Antibody substitutions at the surface of a SAM domain-containing protein

The target, a SAM domain-containing protein from Endopterygota: MVEEVVNTNNKSKNRTARPRPVYLWNVLDVQKWLRRHCSDYYQSYHEKFLYHDITGRALLRLNENILMRLGIEDKEHRMDIWREIMKLHLKTDILEIRDIERRNNMNYD

The starting antibody Fv: VH: EVQLVQSGAEVKKPGASVKVSCKASGYTFTYFAIHWVRQAPGQGLEWIGGIEPHNGETFYRRKFQGRVTMTADTSTSTVYMELSSLRSEDTAVYYCARFSGTEDGSAYWGQGTLVTVSS VL: DVQVTQSPSSLSASVGDRVTITCRSSESVAFFGNDYDLSWYLHKPGKAPQLLIYEASKRASGVPDRFSGSGSGTDFTLTISSLQPEDFATYYCQQEEHGIWTFGQGTKVEIK

Modelled complex:
Amino acid sequence: MVEEVVNTNNKSKNRTARPRPVYLWNVLDVQKWLRRHCSDYYQSYHEKFLYHDITGRALLRLNENILMRLGIEDKEHRMDIWREIMKLHLKTDILEIRDIERRNNMNYD
Amino acid sequence: EVQLVQSGAEVKKPGASVKVSCKASGYTFTYFAIHWVRQAPGQGLEWIGGIEPHNGETFYRRKFQGRVTMTADTSTSTVYMELSSLRSEDTAVYYCARFSGTEDGSAYWGQGTLVTVSS
Amino acid sequence: DVQVTQSPSSLSASVGDRVTITCRSSESVAFFGNDYDLSWYLHKPGKAPQLLIYEASKRASGVPDRFSGSGSGTDFTLTISSLQPEDFATYYCQQEEHGIWTFGQGTKVEIK
Repeated sequence: MVEEVVNTNNKSKNRTARPRPVYLWNVLDVQKWLRRHCSDYYQSYHEKFLYHDITGRALLRLNENILMRLGIEDKEHRMDIWREIMKLHLKTDILEIRDIERRNNMNYD
Repeated sequence: EVQLVQSGAEVKKPGASVKVSCKASGYTFTYFAIHWVRQAPGQGLEWIGGIEPHNGETFYRRKFQGRVTMTADTSTSTVYMELSSLRSEDTAVYYCARFSGTEDGSAYWGQGTLVTVSS
Repeated sequence: DVQVTQSPSSLSASVGDRVTITCRSSESVAFFGNDYDLSWYLHKPGKAPQLLIYEASKRASGVPDRFSGSGSGTDFTLTISSLQPEDFATYYCQQEEHGIWTFGQGTKVEIK
């Protein structure tokens, strides 16, 4: 959210922020991800994700069985989409592990 | 094909409200957010907020929180933006826009609606 | 809050000149991985904004190849390789993060 026009005297820090956690993605973020990272399947299936209000939190809980119940009947398509979902899980876990390591190095529990 | 058609110009007094409409056509209305952007004379583009027509979820720039209300009518494929407690600095051209350019290289803007706030 | 700053605020140039406009975001504009939701718009008085560049470096449909975008992280550049008479306008960078839009303050490109 942007409240103000950028104040150049505040000297923005050049920092690489981590991407917003997937569990905070809204429905349109999931649509953007589907279009970009599941592009072969976007036209066929994006409406099913939209109809069911699949947020990032819901996306992370999808498995092959749930994908079939969403109406993705082709097994190869389900496995391809599920593989992309697993990449989201892996990236989320890596970021979480790095946060835990940072906290432990600061001598907090 | 894709069109966003806005309601006509408005002249309002300070303290009043204005409601601008944006009728979408040529695509499935619920698939894309509609955003509102304004430009006051001599100023840059200023984002006001947006709405997801699918579920009615809105997100507003904090500056406008409490003064702006956006709604969507899926039966007419129309989005409305209402700005209350108008001030002279709210004089601007207001645009609605569908931003899907990052997916297919296209962006669609309404023709603009001039809102003039004067005594 | 994300802040987006353009440089310069204005410039004067002649037809045929190479023009470079920069855009700096206070935070990374990455969505997922190396997806950058940073766009460039051209805006002329009395007309709606026109999309030139999306995803930092991709040209929008129908945009001439003299327009190019580059950059990553927090620093982005729009380049017009050979300025044409129709290119005198105000240019905006625009960052998008989860439905939230932030415009730069604009860069006015004027005829010398």

The site is mostly helical. Target residues K32, R35 and R36 form a basic patch beside a largely nonpolar surface around W25, W33 and L88. The light chain covers much of this area, while the heavy chain reaches R35, L28 and the stretch from H46 to D53.

Binder residues are always marked heavy or light, and unmarked residues are the target's. Numbering is sequential along each chain. All structures and changes in binding are computed predictions, not measurements. Each round starts from the parent sequence, the best design so far, and only improvements carry forward.

Round 1. With light D37E + light E96P, the complex is predicted to form far less readily. In the parent sequence, light D37 forms salt bridges with K32 and R36, and light E96 with K32. The variant has no reliable pose, but lengthening one acid and replacing the other with proline plausibly disrupts the pairing around K32.

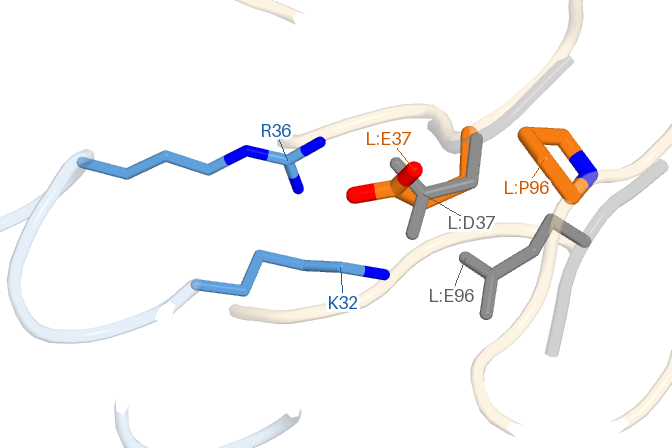
Light D37E + light E96P laid onto the parent pose, with old side chains gray, new ones orange, and target K32 and R36 blue. The close-ups each come from a single predicted structure, whose polar contacts are dashed; the text goes by what most predictions agree on, which may be fewer bonds.

Round 2. The predicted effect of heavy G101E + heavy T102D is favorable for binding. Heavy G101 has no steady contact, whereas the glutamate lies against R35 and forms salt bridges with R35 and R36. Heavy 102 goes from grazing R36 to grazing R35 and Y42. The pose shifts and heavy E103 leaves R35. Extra negative charge in CDR-H3 likely suits the arginines, and both substitutions enter the parent sequence.

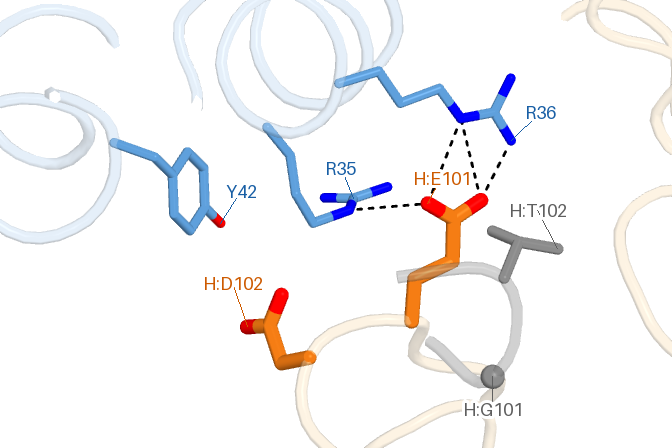
Heavy G101E + heavy T102D with target R35, R36 and Y42.

Round 3. Relative to the parent sequence, light D37R + light E55P is expected to bind far worse. The original acids both pair with R36, and light D37 also with K32. No dependable pose emerges, probably because both acids are gone and an arginine now faces a positive patch.

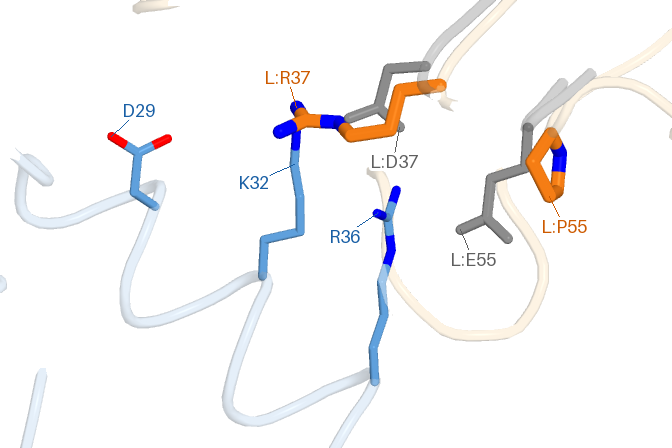
Light D37R + light E55P laid onto the parent pose, with target D29, K32 and R36.

Round 4. If heavy E101L + light D35E is made, the binder is predicted to bind about equally well. Heavy 101 trades its salt bridges for contact with K32 and a backbone hydrogen bond to R35. Light 35 keeps its R36 salt bridge and H37 hydrogen bond but now leans on H37. In the shifted pose, light D37 also rests against K32. New packing may offset the lost charge, and the parent sequence stays.

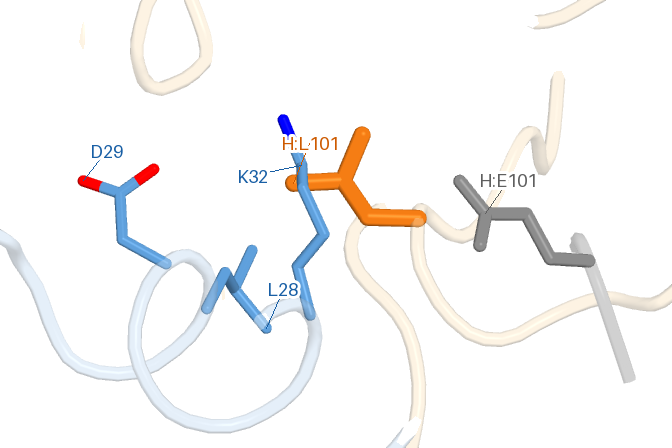
Heavy E101L, with the parent laid onto the new pose, near target L28, D29 and K32.

Round 5. With light G33R + light H98W, predicted affinity falls sharply. Light G33 sits just within reach of K91, while light H98 contacts R20 and hydrogen-bonds to D29. The variant cannot be placed with confidence. Arginine near a lysine could be repelled, and tryptophan could crowd a polar spot.

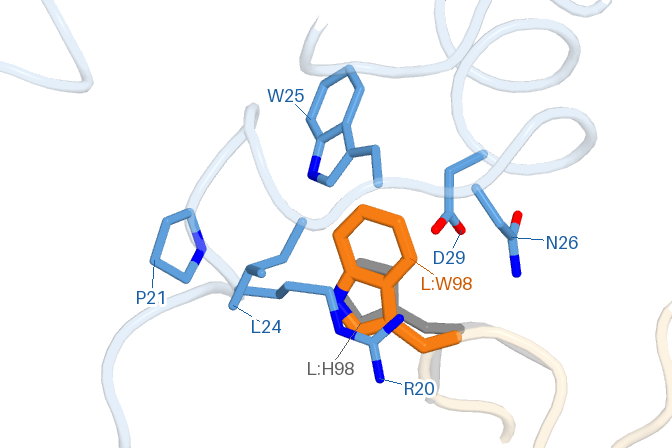
Light H98W laid onto the parent pose, with target R20, W25, N26 and D29.

Round 6. If the binder takes on heavy Y31H + heavy E101G, the modelled complex forms less readily. Histidine keeps the tyrosine's contacts with H46, E47 and L50 but loses its hydrogen bond to E47. Glycine gives up both arginines, and heavy H54 leaves V27. Heavy D102 picks up R35 and R36, apparently without making up the difference.

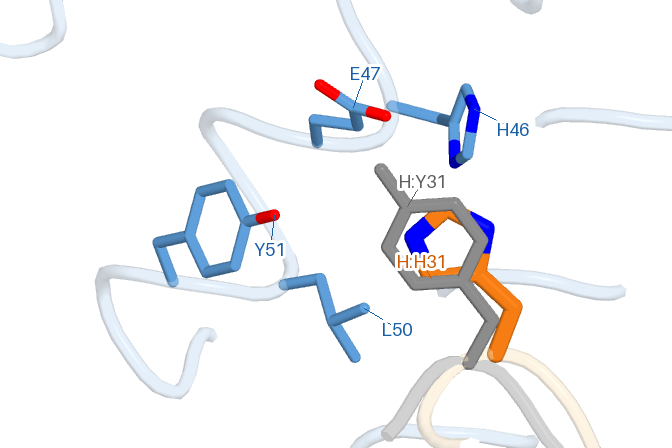
Heavy Y31H with target H46, E47, L50 and Y51.

Round 7. Compared with the parent sequence, light S28Y + light D35Y is predicted to bind far worse. Light S28 only brushes A17, but light D35 holds a salt bridge to R36 and a hydrogen bond to H37. There is no trustworthy new pose. Losing that acid is a likely cost, though either bulky ring could interfere.

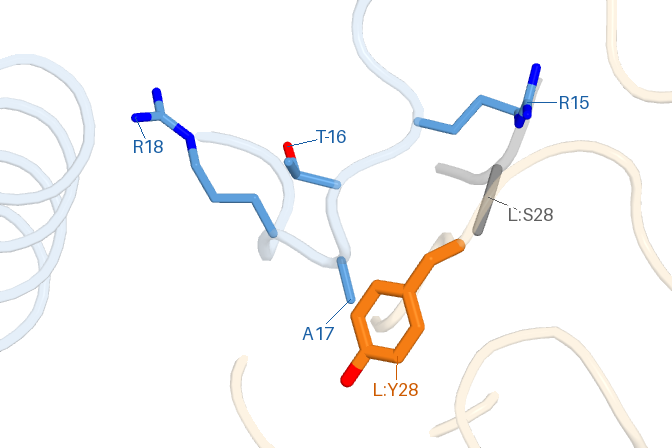
Light S28Y with target R15, T16, A17 and R18.

Round 8. The computed effect of light S28R + light F32D is strongly unfavorable for binding. Light F32 nestles among W25, H37, L88 and K91, where a small charged aspartate is probably a poor replacement. The arginine replaces a serine at the fringe, near A17, and without a reliable pose its role is unclear.

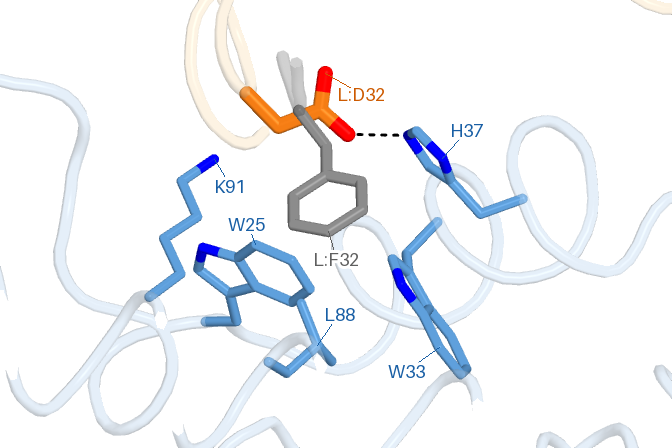
Light F32D with target W25, W33, H37, L88 and K91.

Round 9. If light A30M + light F31I is made, the binder is expected to bind far worse. Light A30 skims P19, and the ring of light F31 lies against W25, D29, K32 and W33. No convincing pose results. A branched isoleucine may fill the ring's space poorly, and methionine may be too large next door.

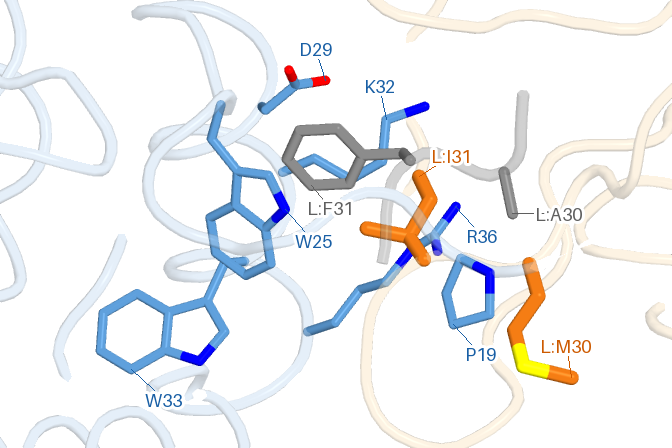
Light A30M + light F31I with target P19, W25, D29, K32 and W33.

Round 10. With light F32Y + light D35E, predicted affinity rises. Tyrosine retains the phenylalanine's partners and adds W33. Glutamate preserves the bonds to R36 and H37 while moving its packing onto H37. The pose shifts, bringing light S28 against A17 and light E96 near the like-charged D29. Fuller packing may explain the gain, though neither substitution is tested alone. Both join the parent sequence.

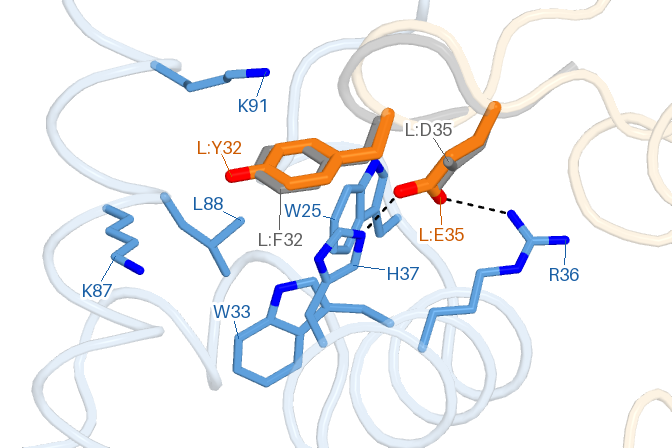
Light F32Y + light D35E with target W25, W33, R36, H37, L88 and K91.

Round 11. After light F31I + light Y32L, the complex is predicted to form less readily. Both positions lose W33, and light 32 also loses K91. The replacements are still hydrophobic, which suggests that the reach and flat shape of the rings matter here.

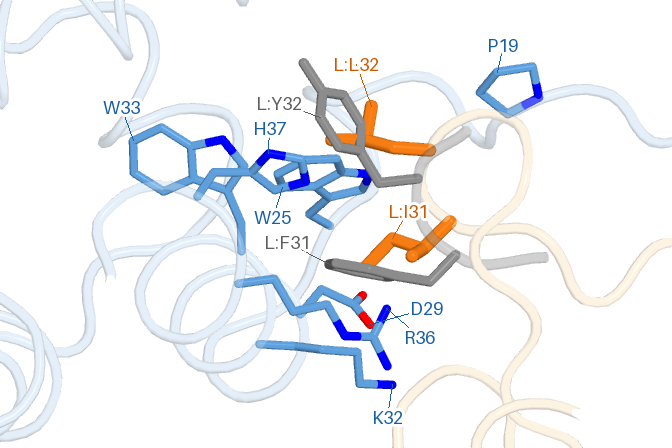
Light F31I + light Y32L with target W25, D29, K32, W33 and H37.

Round 12. The modelled effect of light G33D + light H98S is favorable for binding. Serine gives up the histidine's packing but keeps hydrogen bonds to D29 and N26 and adds one to R20. Light 33, formerly grazing K91, now grazes H37 too, and its charge may suit the lysine. Elsewhere, heavy T30 and heavy H54 meet Y51, light Y32 gains a backbone hydrogen bond to K91, light S28 loosens from A17, and light E96 moves away from D29. The benefit may be spread across the interface, and both substitutions carry forward.

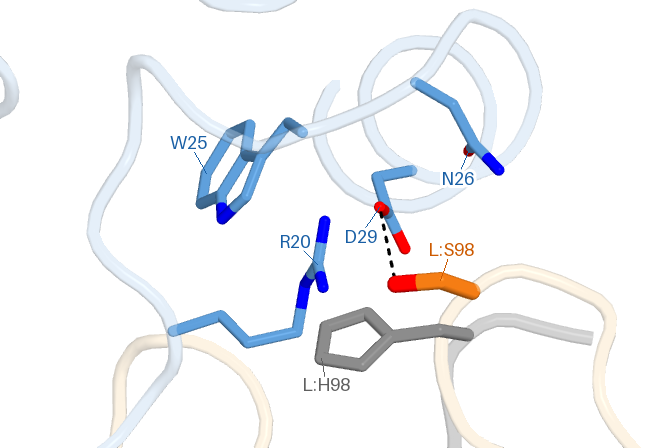
Light H98S with target R20, W25, N26 and D29.

Round 13. Relative to the parent sequence, light Y32L + light E55W is predicted to bind about the same. Leucine keeps H37 and L88 but loses W25, W33 and K91. Tryptophan stays against R36 without the salt bridge. These losses do not explain the even result, although an indole can interact well with arginine. The parent sequence is unchanged.

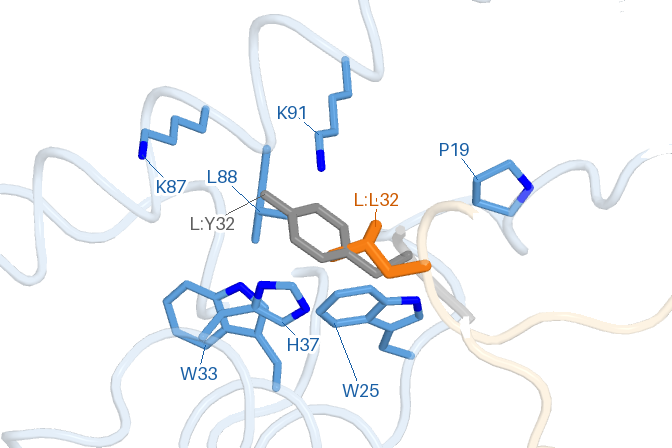
Light Y32L with target W25, W33, H37, L88 and K91.

Round 14. If heavy E101D + light S28A is made, predicted binding is far worse. Heavy E101 lies along R35 and pairs with R36, whereas the shorter aspartate pairs only with R35. Heavy D102 loses its own R35 salt bridge, and heavy T30 loses Y51. Light A28 sits closer to A17 than the serine does, and light Y36 joins it. The shorter acid may compete with its neighbor, but the alanine's share is unknown.

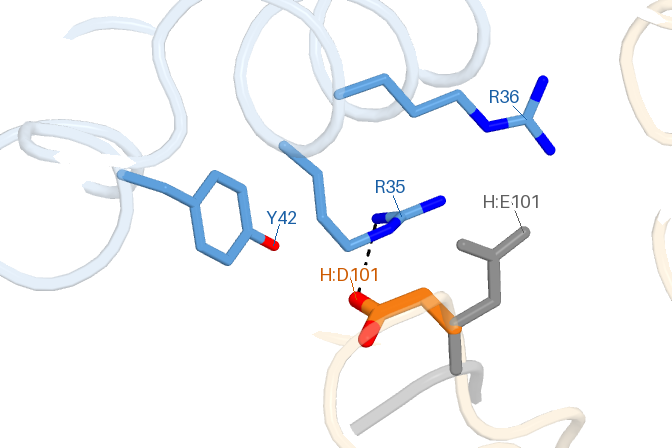
Heavy E101D with target R35, R36 and Y42.

Round 15. With light A30L + light S98Y, computed affinity falls. Leucine turns glancing contacts into packing against A17 and P19. Tyrosine rests on R20 and D29 and bonds to the R20 backbone, but loses the serine's hydrogen bonds to D29 and N26. Heavy T30 leaves Y51 and heavy A33 leaves L28. New contacts elsewhere with L50, N26 and A17 seem not to compensate.

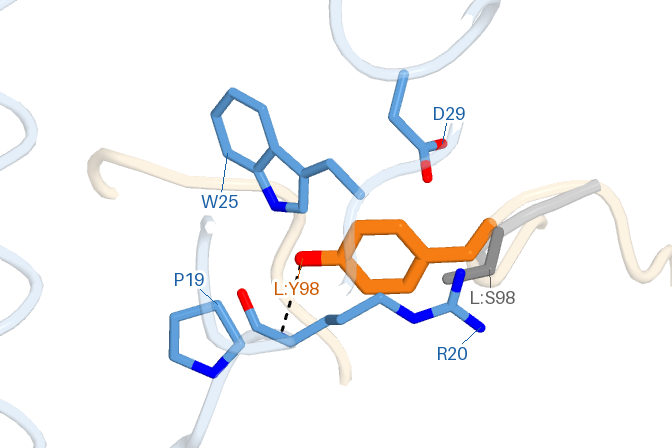
Light S98Y, with the parent laid onto the new pose, near target P19, R20, W25 and D29.

Round 16. If the binder undergoes light S28G + light S98P, the complex is expected to form far less readily. Light 28 still only brushes A17. Proline touches R20 and D29 but makes none of the serine's hydrogen bonds, having neither a hydroxyl nor a backbone NH. The pose shifts, losing heavy-chain contacts with Y51 and L28 while gaining others with N26, P19 and A17. The missing bonds and altered loop flexibility are plausible causes.

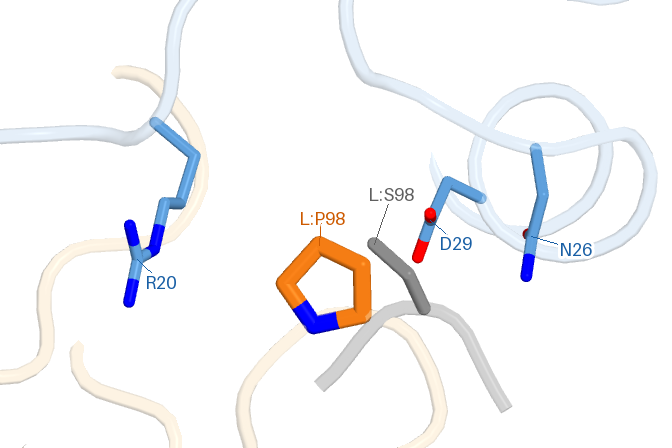
Light S98P with target R20, N26 and D29.

The best design comes from round 12 and is predicted to bind far better than the start, with a confidently modelled interface. It carries heavy G101E + heavy T102D + light F32Y + light G33D + light D35E + light H98S.

Its sequence: VH: EVQLVQSGAEVKKPGASVKVSCKASGYTFTYFAIHWVRQAPGQGLEWIGGIEPHNGETFYRRKFQGRVTMTADTSTSTVYMELSSLRSEDTAVYYCARFSEDEDGSAYWGQGTLVTVSS VL: DVQVTQSPSSLSASVGDRVTITCRSSESVAFYDNEYDLSWYLHKPGKAPQLLIYEASKRASGVPDRFSGSGSGTDFTLTISSLQPEDFATYYCQQEESGIWTFGQGTKVEIK

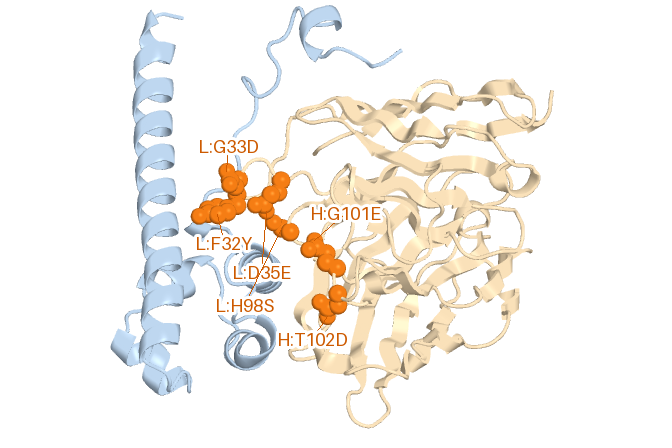
The final complex, with the target pale blue, the binder pale orange, and side chains that differ from the start as orange spheres.

Because substitutions come in pairs, what this target wants at any one position is an inference. The predictions favor acids around K32, R35 and R36: glutamate at heavy 101, light 35 and light 96, and aspartate at heavy 102 and light 37. Charge is not the only option, since variants with leucine at heavy 101 or tryptophan at light 55 hold level.

Against W25 and W33, they favor phenylalanine at light 31 and tyrosine at light 32, although leucine at light 32 is tolerated in one pairing. Light 98 does best as a small hydrogen-bonding serine, accompanied by aspartate at light 33. Heavy T30, heavy Y31 and heavy H54 supply packing and hydrogen bonds from H46 to D53.

The predictions argue against arginine facing the target's basic residues, an acid at light 32, glycine or aspartate at heavy 101, extra bulk at light 30 or light 98, and proline in place of a residue that makes a salt bridge or hydrogen bond.